Scientist: What is the target?

Colleague: The DNA-protecting protein DprA. The site is mostly helical, with acidic D129 and D132, aromatic Y156, F163 and Y164, and a stretch running from L186 to R194.

Scientist: The target sequence is: MKRHHKLLKLIYAGFTTQELHKIYNVYHSFDLNFLQLKPILRQILNCHERTLDNKLSKFQNLKIKMLIEELENKEITPIYFDSEVYPRLLLEIYDYPFVLFAKGNINLLNYTNALAIVGSRDATHYTADALDQIVPELIKNNIYIVSGLAKGADNYAHLACNFYGGHTIGVLAYGHDFIYPAETALIRRLMEKRHIVISEYPPTTPIQKFRFPERNRIISGLAQGILITEAKERSGSLITLDQGLEQNRNIYCLPGPIVHELSAGCNKRIKEGAKLVQCTHDIIEDYFFPDISKN

The starting minibinder is: MGRIISSEVREEGDDVIVRLFSEDGEVITERVPVDSPVFSAVNLQNLFLALESDPGLYDDLLRRLREAVERVKRR

Here is the predicted structure of the unmutated complex.
């Protein structure tokens, strides 16, 4: 508990995950005298002196007991990067978060296999129908479903996972205090009770456009593979696919009719080497199941 | 609407019919088409109401619903 107090205060003071990695790469610890180290920190972080002064002042003024009480009152558990329950796959990405703020069943983070399912916010009945065919067998193989609680494809992925009795992880691009968008508010509240919702950010962190690409790296980093169901050629959901490629994850796409613009992104990525998925076997054949190698 | 105290899952043609019974005597009825259960299950308000009323009832309802959908698919 006490060994993470400085890390939690650094996050609340506004130090980014990139900044925390720069510190950790040098010292392999956050239990440091940050005021004494200020000149070295300025060099390591390559930041304006006033910005660092403001963050360190906030760090010094934060009261750890109040932060812990706020989290407890909101039923939010901080999951630290060196905890046994921290997702092992997520540690593989170069920019893994040092803390996940979790609400729901914490034990779900100790999973073996997961598939990220994402796509257009305007996803059609095709996504829902495809997931009705694909998701049941994923769940029978104990593959968790990861998505971002956005409308459209994310929403369908969470709904399908819940309906078929699986486990799903929702990743927010903001703090838990914010309910967004309205379309996923109910499935999110259900997930907070029967599944799990996580965020890299403290509860009061507002919605900002630049945080969505940051969130997407966590979606892809939590899974061995990423499935895109529907996407326009220039869709933001393809950013998650690109981040999964950088993280050395498997890339799956549903094919679709050439006359539908929501198929254009997926069809293009299939031409570029993403795996065309026609059934669940096209996905699960790439997953490791230890008992499959015996008898 | 009051608390949900019981539920019924019934097969009807190519659909599954779900009824939720409240302590006030009100009845919520939903039709779940077997070939599109994810799309038709977008009315999460009723499932969430069941969960808030009684988590055990919710878990049993969802299991019975999945089993009924599977039975209809097999015919």
């Amino acid at each position: 508990m006490k060994r993470h107090h400085k890390l939690l205060k650094l996050i609340y003071a506004g130090f980014t995950t990139q900044e925390l990695h720069k510190i950790y790469n040098v010292y392999h610890s956050f239990d440091l005298n940050f005021l004494q180290l200020k000149p070295i920190l300025r060099q390591i972080l390559n930041c304006h002196e006033r910005t660092l002064d403001n963050k360190l002042s906030k760090f010094q003024n934060l009261k750890i007991k109040m932060l812990i009480e706020e989290l407890e009152n909101k039923e939010i558990t901080p999951i630290y990067f060196d905890s046994e329950v921290y997702p092992r796959l997520l540690l593989e990405i170069y920019d893994y978060p040092f803390v996940l703020f979790a609400k729901g069943n914490i034990n779900l983070l100790n999973y073996t296999n997961a598939l990220a399912i994402v796509g257009s916010r305007d996803a059609t009945h095709y996504t829902a129908d495809a997931l009705d065919q694909i998701v049941p067998e994923l769940i029978k193989n104990n593959i968790y479903i990861v998505s971002g609680l956005a409308k459209g494809a994310d929403n369908y992925a969470h709904l399908a996972c819940n309906f078929y009795g699986g486990h799903t992880i929702g990743v927010l691009a903001y703090g838990h205090d914010f309910i967004y968008p309205a379309e996923t508010a109910l499935i999110r509240r259900l997930m907070e009770k029967r599944h799990i919702v996580i965020s890299e950010y403290p509860p009061t962190t507002p919605i900002q456009k630049f945080r969505f690409p940051e969130r997407n790296r966590i979606i892809s980093g939590l899974a061995q593979g990423i499935l895109i169901t529907e996407a326009k050629e220039r869709s933001g959901s393809l950013i998650t696919l690109d981040q999964g490629l950088e993280q050395n994850r498997n890339i799956y796409c549903l094919p679709g009719p050439i006359v539908h613009e929501l198929s254009a992104g997926c069809n293009k990525r299939i031409k570029e080497g993403a795996k065309l998925v026609q059934c669940t076997h096209d996905i699960i054949e790439d997953y490791f199941f230890p008992d499959i190698s015996k008898n | 609407m009051g608390r949900i105290i019981s539920s019924e899952v019934r097969e009807e043609g190519d659909d599954v019919i779900v009824r939720l019974f409240s302590e006030d005597g009100e009845v919520i009825t939903e039709r779940v088409p077997v070939d599109s259960p994810v799309f038709s299950a977008v009315n999460l308000q009723n499932l969430f109401l069941a969960l808030e009323s009684d988590p055990g009832l919710y878990d049993d309802l969802l299991r019975r619903l999945r089993e009924a959908v599977e039975r209809v698919k097999r015919r």

Colleague: Positions up to 75 here are the binder's, and higher ones are the target's. All structures and binding effects are computed and would need experimental confirmation.

Scientist: What does D35->S + P37->V + R66->Q do?

Colleague: Predicted binding is essentially unchanged. Loop position 35 only grazes the target either way. V37, in the first helix, keeps proline's contact with F163 and adds a backbone hydrogen bond to D132. Q66, in the second, still bonds to the F163 backbone but loses the aromatic packing. The starting design stays.

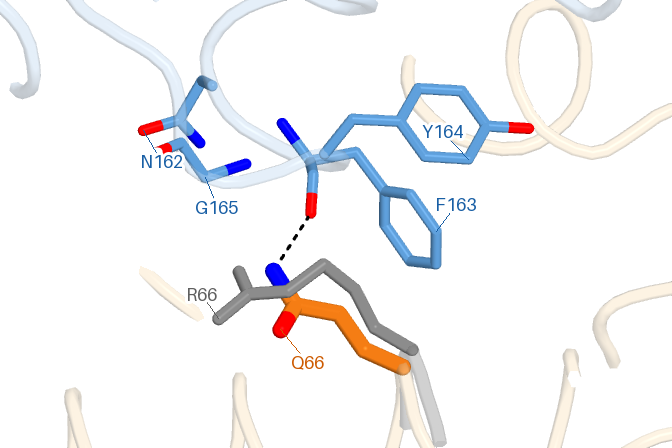
R66->Q near target N162, F163, Y164 and G165, with the old side chain gray, the new orange and the target blue. Dashes in these pictures mark polar contacts in a single prediction; some don't hold up in repeat predictions, and the text doesn't count them.

Scientist: And P37->I + V38->S + V42->A?

Colleague: That reduces predicted binding. I37 behaves like V37, and neither side chain at 42 makes steady contact. S38 gains a hydrogen bond to D132 but loses valine's packing against A160, so it may be too small.

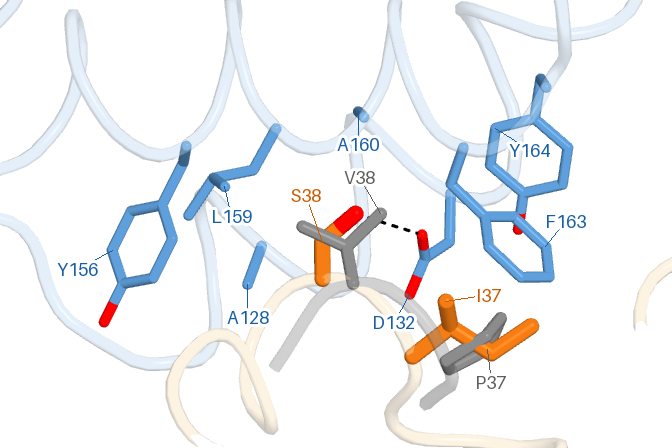
V38->S and P37->I near target A128, D132, A160 and F163.

Scientist: How about F39->M + L62->F + L65->K?

Colleague: Predicted binding is reduced. M39 keeps phenylalanine's contacts with H125, A128 and Y156. In the second helix, however, both 62 and 65 lose F163, suggesting that this ring needs nonpolar cover.

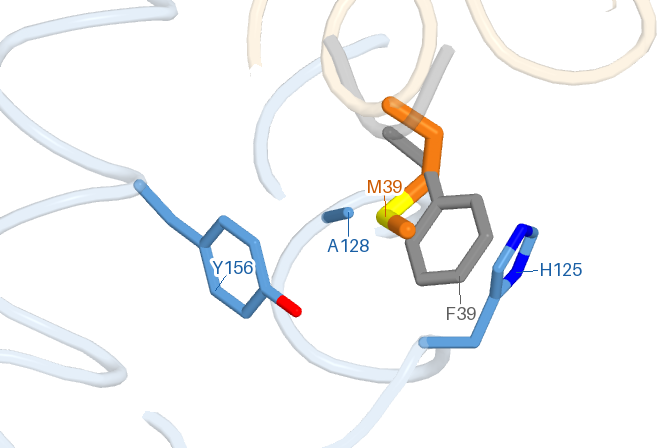
F39->M beside target H125, A128 and Y156.

Scientist: What about P37->V + L65->W?

Colleague: It leaves predicted binding about unchanged, so neither edit is kept. Both new side chains still rest against F163, which apparently accommodates a bulkier partner at 65.

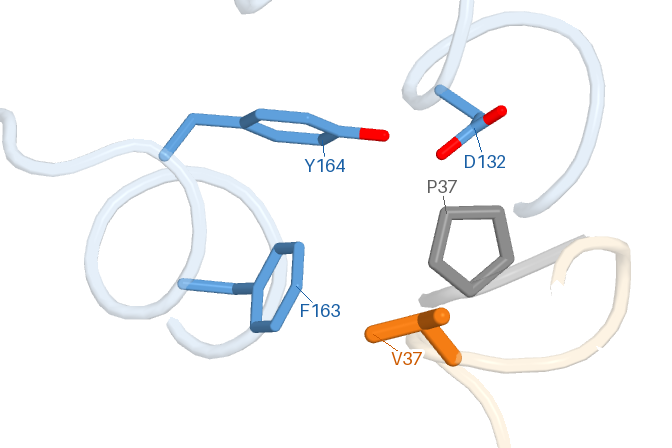
P37->V beside target D132, F163 and Y164.

Scientist: And P37->R + D59->E + R66->N?

Colleague: Predicted binding is greatly reduced. R37 forms a salt bridge with D132, but the binder shifts, E59 loses aspartate's salt bridge to R194, and N66 gives up packing against F163 and Y164. The new charge pair seems not to repay those losses.

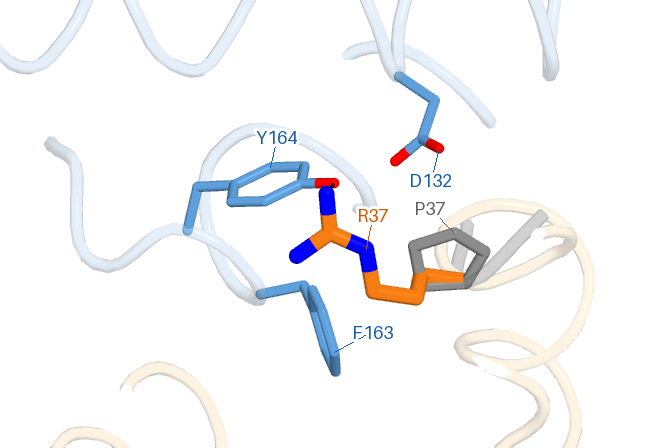
P37->R beside target D132, F163 and Y164.

Scientist: What happens with F39->M + F48->V + Y58->Q?

Colleague: These reduce predicted binding. M39 again preserves its contacts. The smaller V48, in the first helix, loses R189, while Q58, in the second, trades N162 and L190 for a hydrogen bond to R194. Removing the rings around L190 may be the cost.

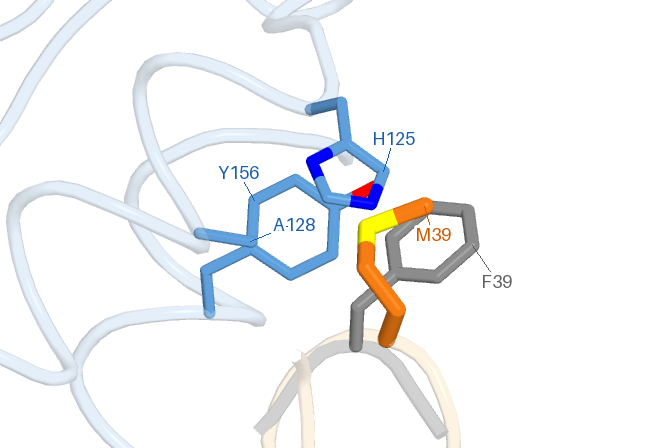
F39->M next to target H125, A128 and Y156.

Scientist: And P37->V + V38->T?

Colleague: Predicted binding is improved, making this the best design so far. V37 lies against F163 and Y164. Threonine is branched like valine, so T38 keeps A128 and A160 and reaches Y156, while its hydroxyl bonds to D132. Earlier trials containing V37 were neutral, which points to T38 without isolating it.

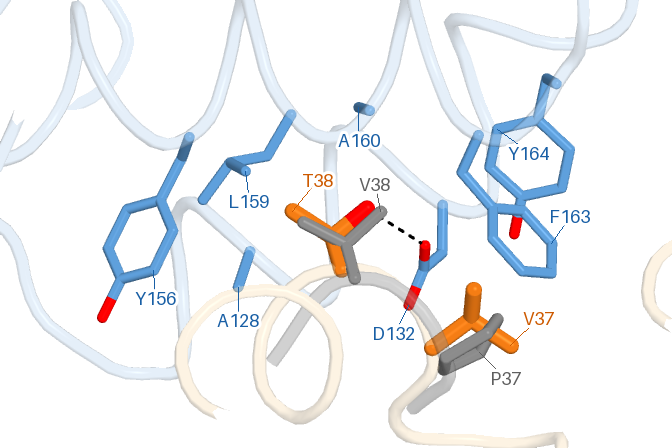
V38->T and P37->V near target A128, D132, Y156, A160, F163 and Y164.

Scientist: From there, T38->S + L49->F + Y58->R?

Colleague: Predicted binding is sharply reduced. No reliable placement of the binder emerges, so contacts cannot explain it. The edits remove T38's methyl group and Y58's ring, which met L190 and R194, and enlarge the peripheral L49.

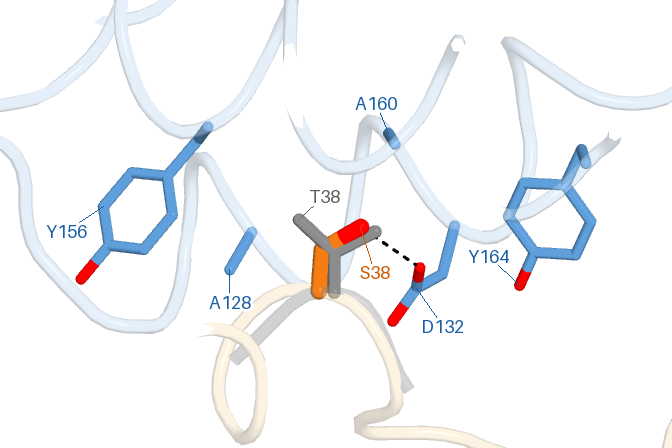
T38->S with target A128, D132, Y156, A160 and Y164.

Scientist: What does E12->D + F39->Q give?

Colleague: Improved predicted binding, and both edits carry forward. Position 12, on a strand, has no steady target contact. Q39 exchanges packing against A128 and Y156 for hydrogen bonds to H125 and D129, suggesting that this polar edge suits an amide.

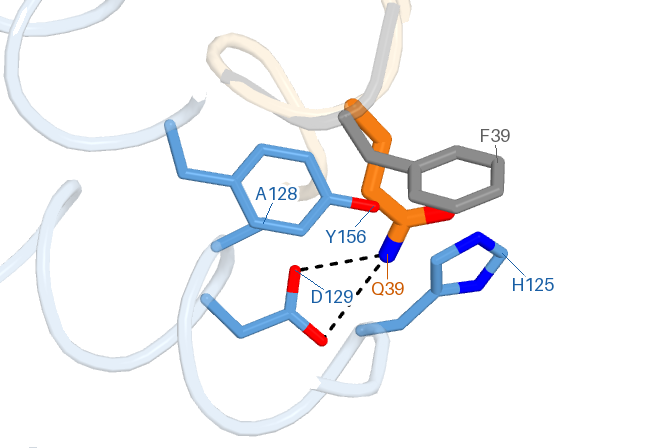
F39->Q among target H125, A128, D129 and Y156.

Scientist: How does T38->V + L49->T + R66->W fare?

Colleague: Against the best design so far, predicted binding is much reduced. V38 packs well but has no hydroxyl for D132. T49 largely lets go of L186, and W66 keeps Y164 but loses F163. Any of these could contribute.

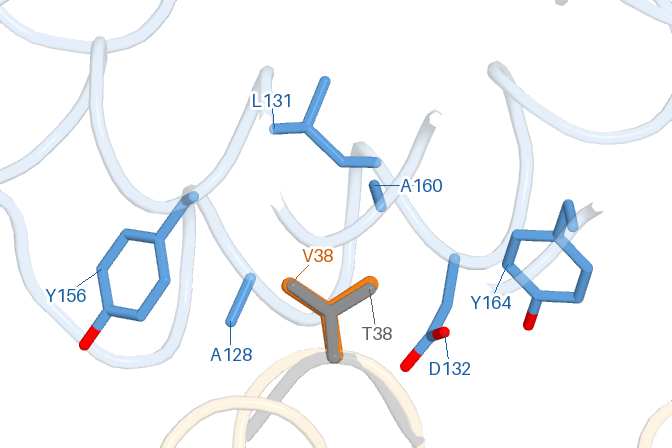
T38->V among target A128, L131, D132, Y156 and A160.

Scientist: And T38->Y + F48->Q + L49->E?

Colleague: Again, predicted binding is greatly reduced. Y38 keeps only Y156 and loses the hydrogen bonds to D132, probably because it is too large to fit. Q48 loses R189, and charged E49 scarcely reaches the nonpolar L186.

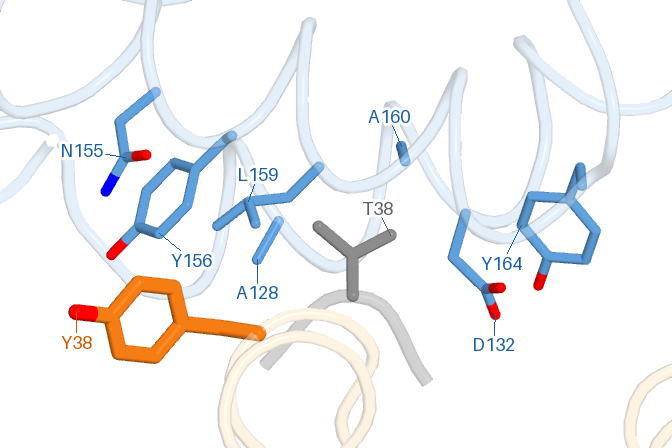
T38->Y near target A128, D132, Y156 and A160.

Scientist: What about V37->P + T38->V + Q39->L?

Colleague: Together they strongly reduce predicted binding. Packing remains, but P37 has no backbone NH to offer D132, V38 lacks the hydroxyl, and L39 cannot bond to H125 or D129. Nonpolar contact alone seems a poor substitute here.

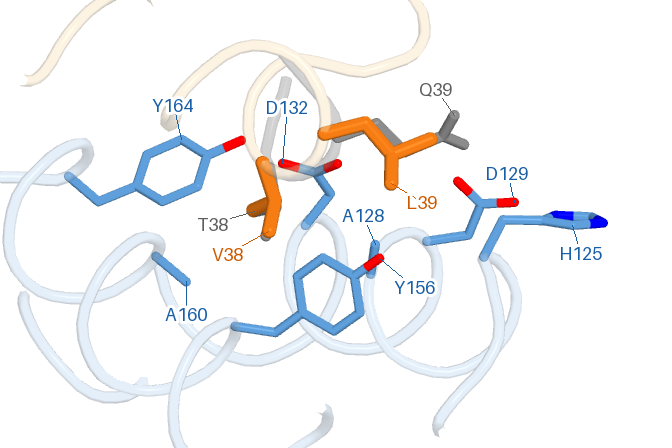
T38->V and Q39->L near target H125, A128, D129, D132 and Y156.

Scientist: And N46->R + L65->W?

Colleague: Predicted binding is greatly reduced, and the contacts do not clearly say why. Position 46, in the first helix, has no steady partner before or after, and W65 retains F163, although a few contacts elsewhere disappear. W65 was tolerated earlier, so suspicion falls on R46.

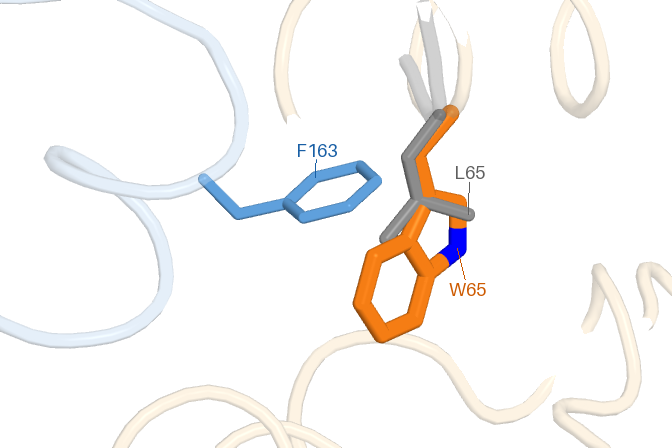
L65->W beside target F163.

Scientist: What does N46->R + Y58->R do?

Colleague: It too leaves predicted binding much reduced. R46 only brushes Y156, while R58 loses tyrosine's hold on N162, L190 and R194. A positive charge near the target's R194 may be unwelcome.

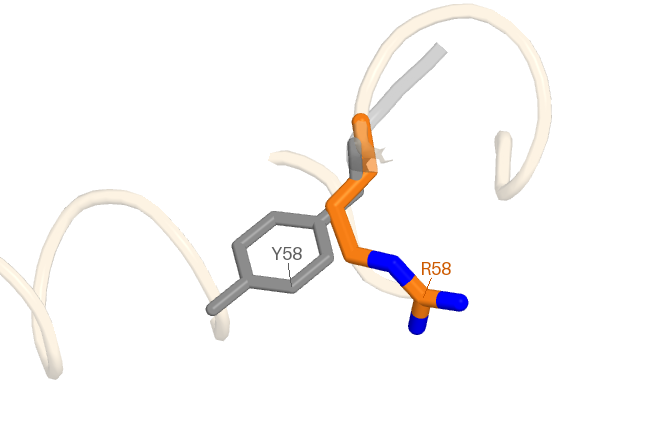
Y58->R, with the old binder overlaid on the new pose and no target residue near enough to draw.

Scientist: And E30->D + V42->L + L65->W?

Colleague: Predicted binding is improved, and all three are kept. Strand position 30 has no steady target contact, and W65 stays on F163. Where V42 only grazed L159, the longer L42 nestles against N155, Y156 and L159, plausibly filling a gap. The binder also shifts: Q39 now bonds to Y156 instead of H125 and D129, and Q45 bonds to N155.

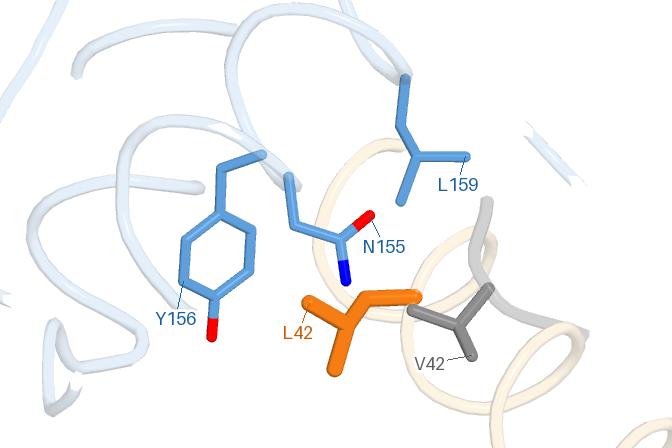
V42->L against target N155, Y156 and L159.

Scientist: Which design is best overall?

Colleague: That one, with predicted binding greatly improved over the start. It carries E12->D + E30->D + P37->V + V38->T + F39->Q + V42->L + L65->W, giving: MGRIISSEVREDGDDVIVRLFSEDGEVITDRVPVDSVTQSALNLQNLFLALESDPGLYDDLLRRWREAVERVKRR

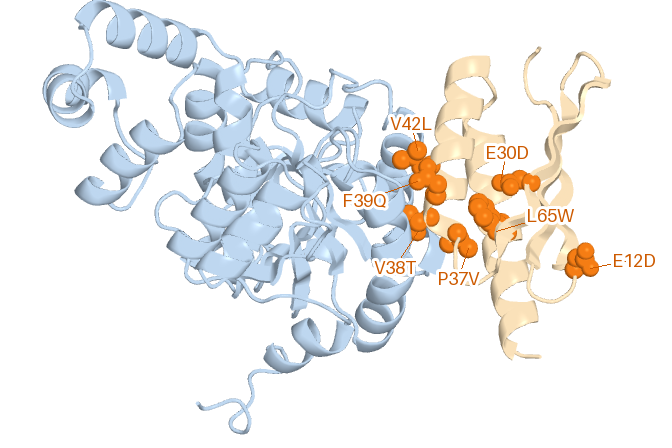
The final complex, with the target pale blue, the binder pale orange and side chains changed from the start as orange spheres.

Scientist: So what does this target want from a binder?

Colleague: The predictions favor a first helix that pairs hydrogen bonds with close packing. That means a free backbone NH at 37 and a small, branched, hydroxyl-bearing side chain at 38 for D132, an amide at 39 near H125 and Y156, and leucine at 42 against Y156 and L159. Q45 bonds to N155 and the target backbone around L186, while nonpolar F48 and L49 cover L186 itself.

In the second helix, they favor an aromatic at 58, aspartate at 59 for R194, and a nonpolar 65 joining R66 against F163. They disfavor designs with serine or tyrosine at 38, a wholly nonpolar 37 to 39, polar replacements at 48, 49 or 65, or arginine at 37, 46 or 58. Since the edits came in groups, each single-position preference remains an inference.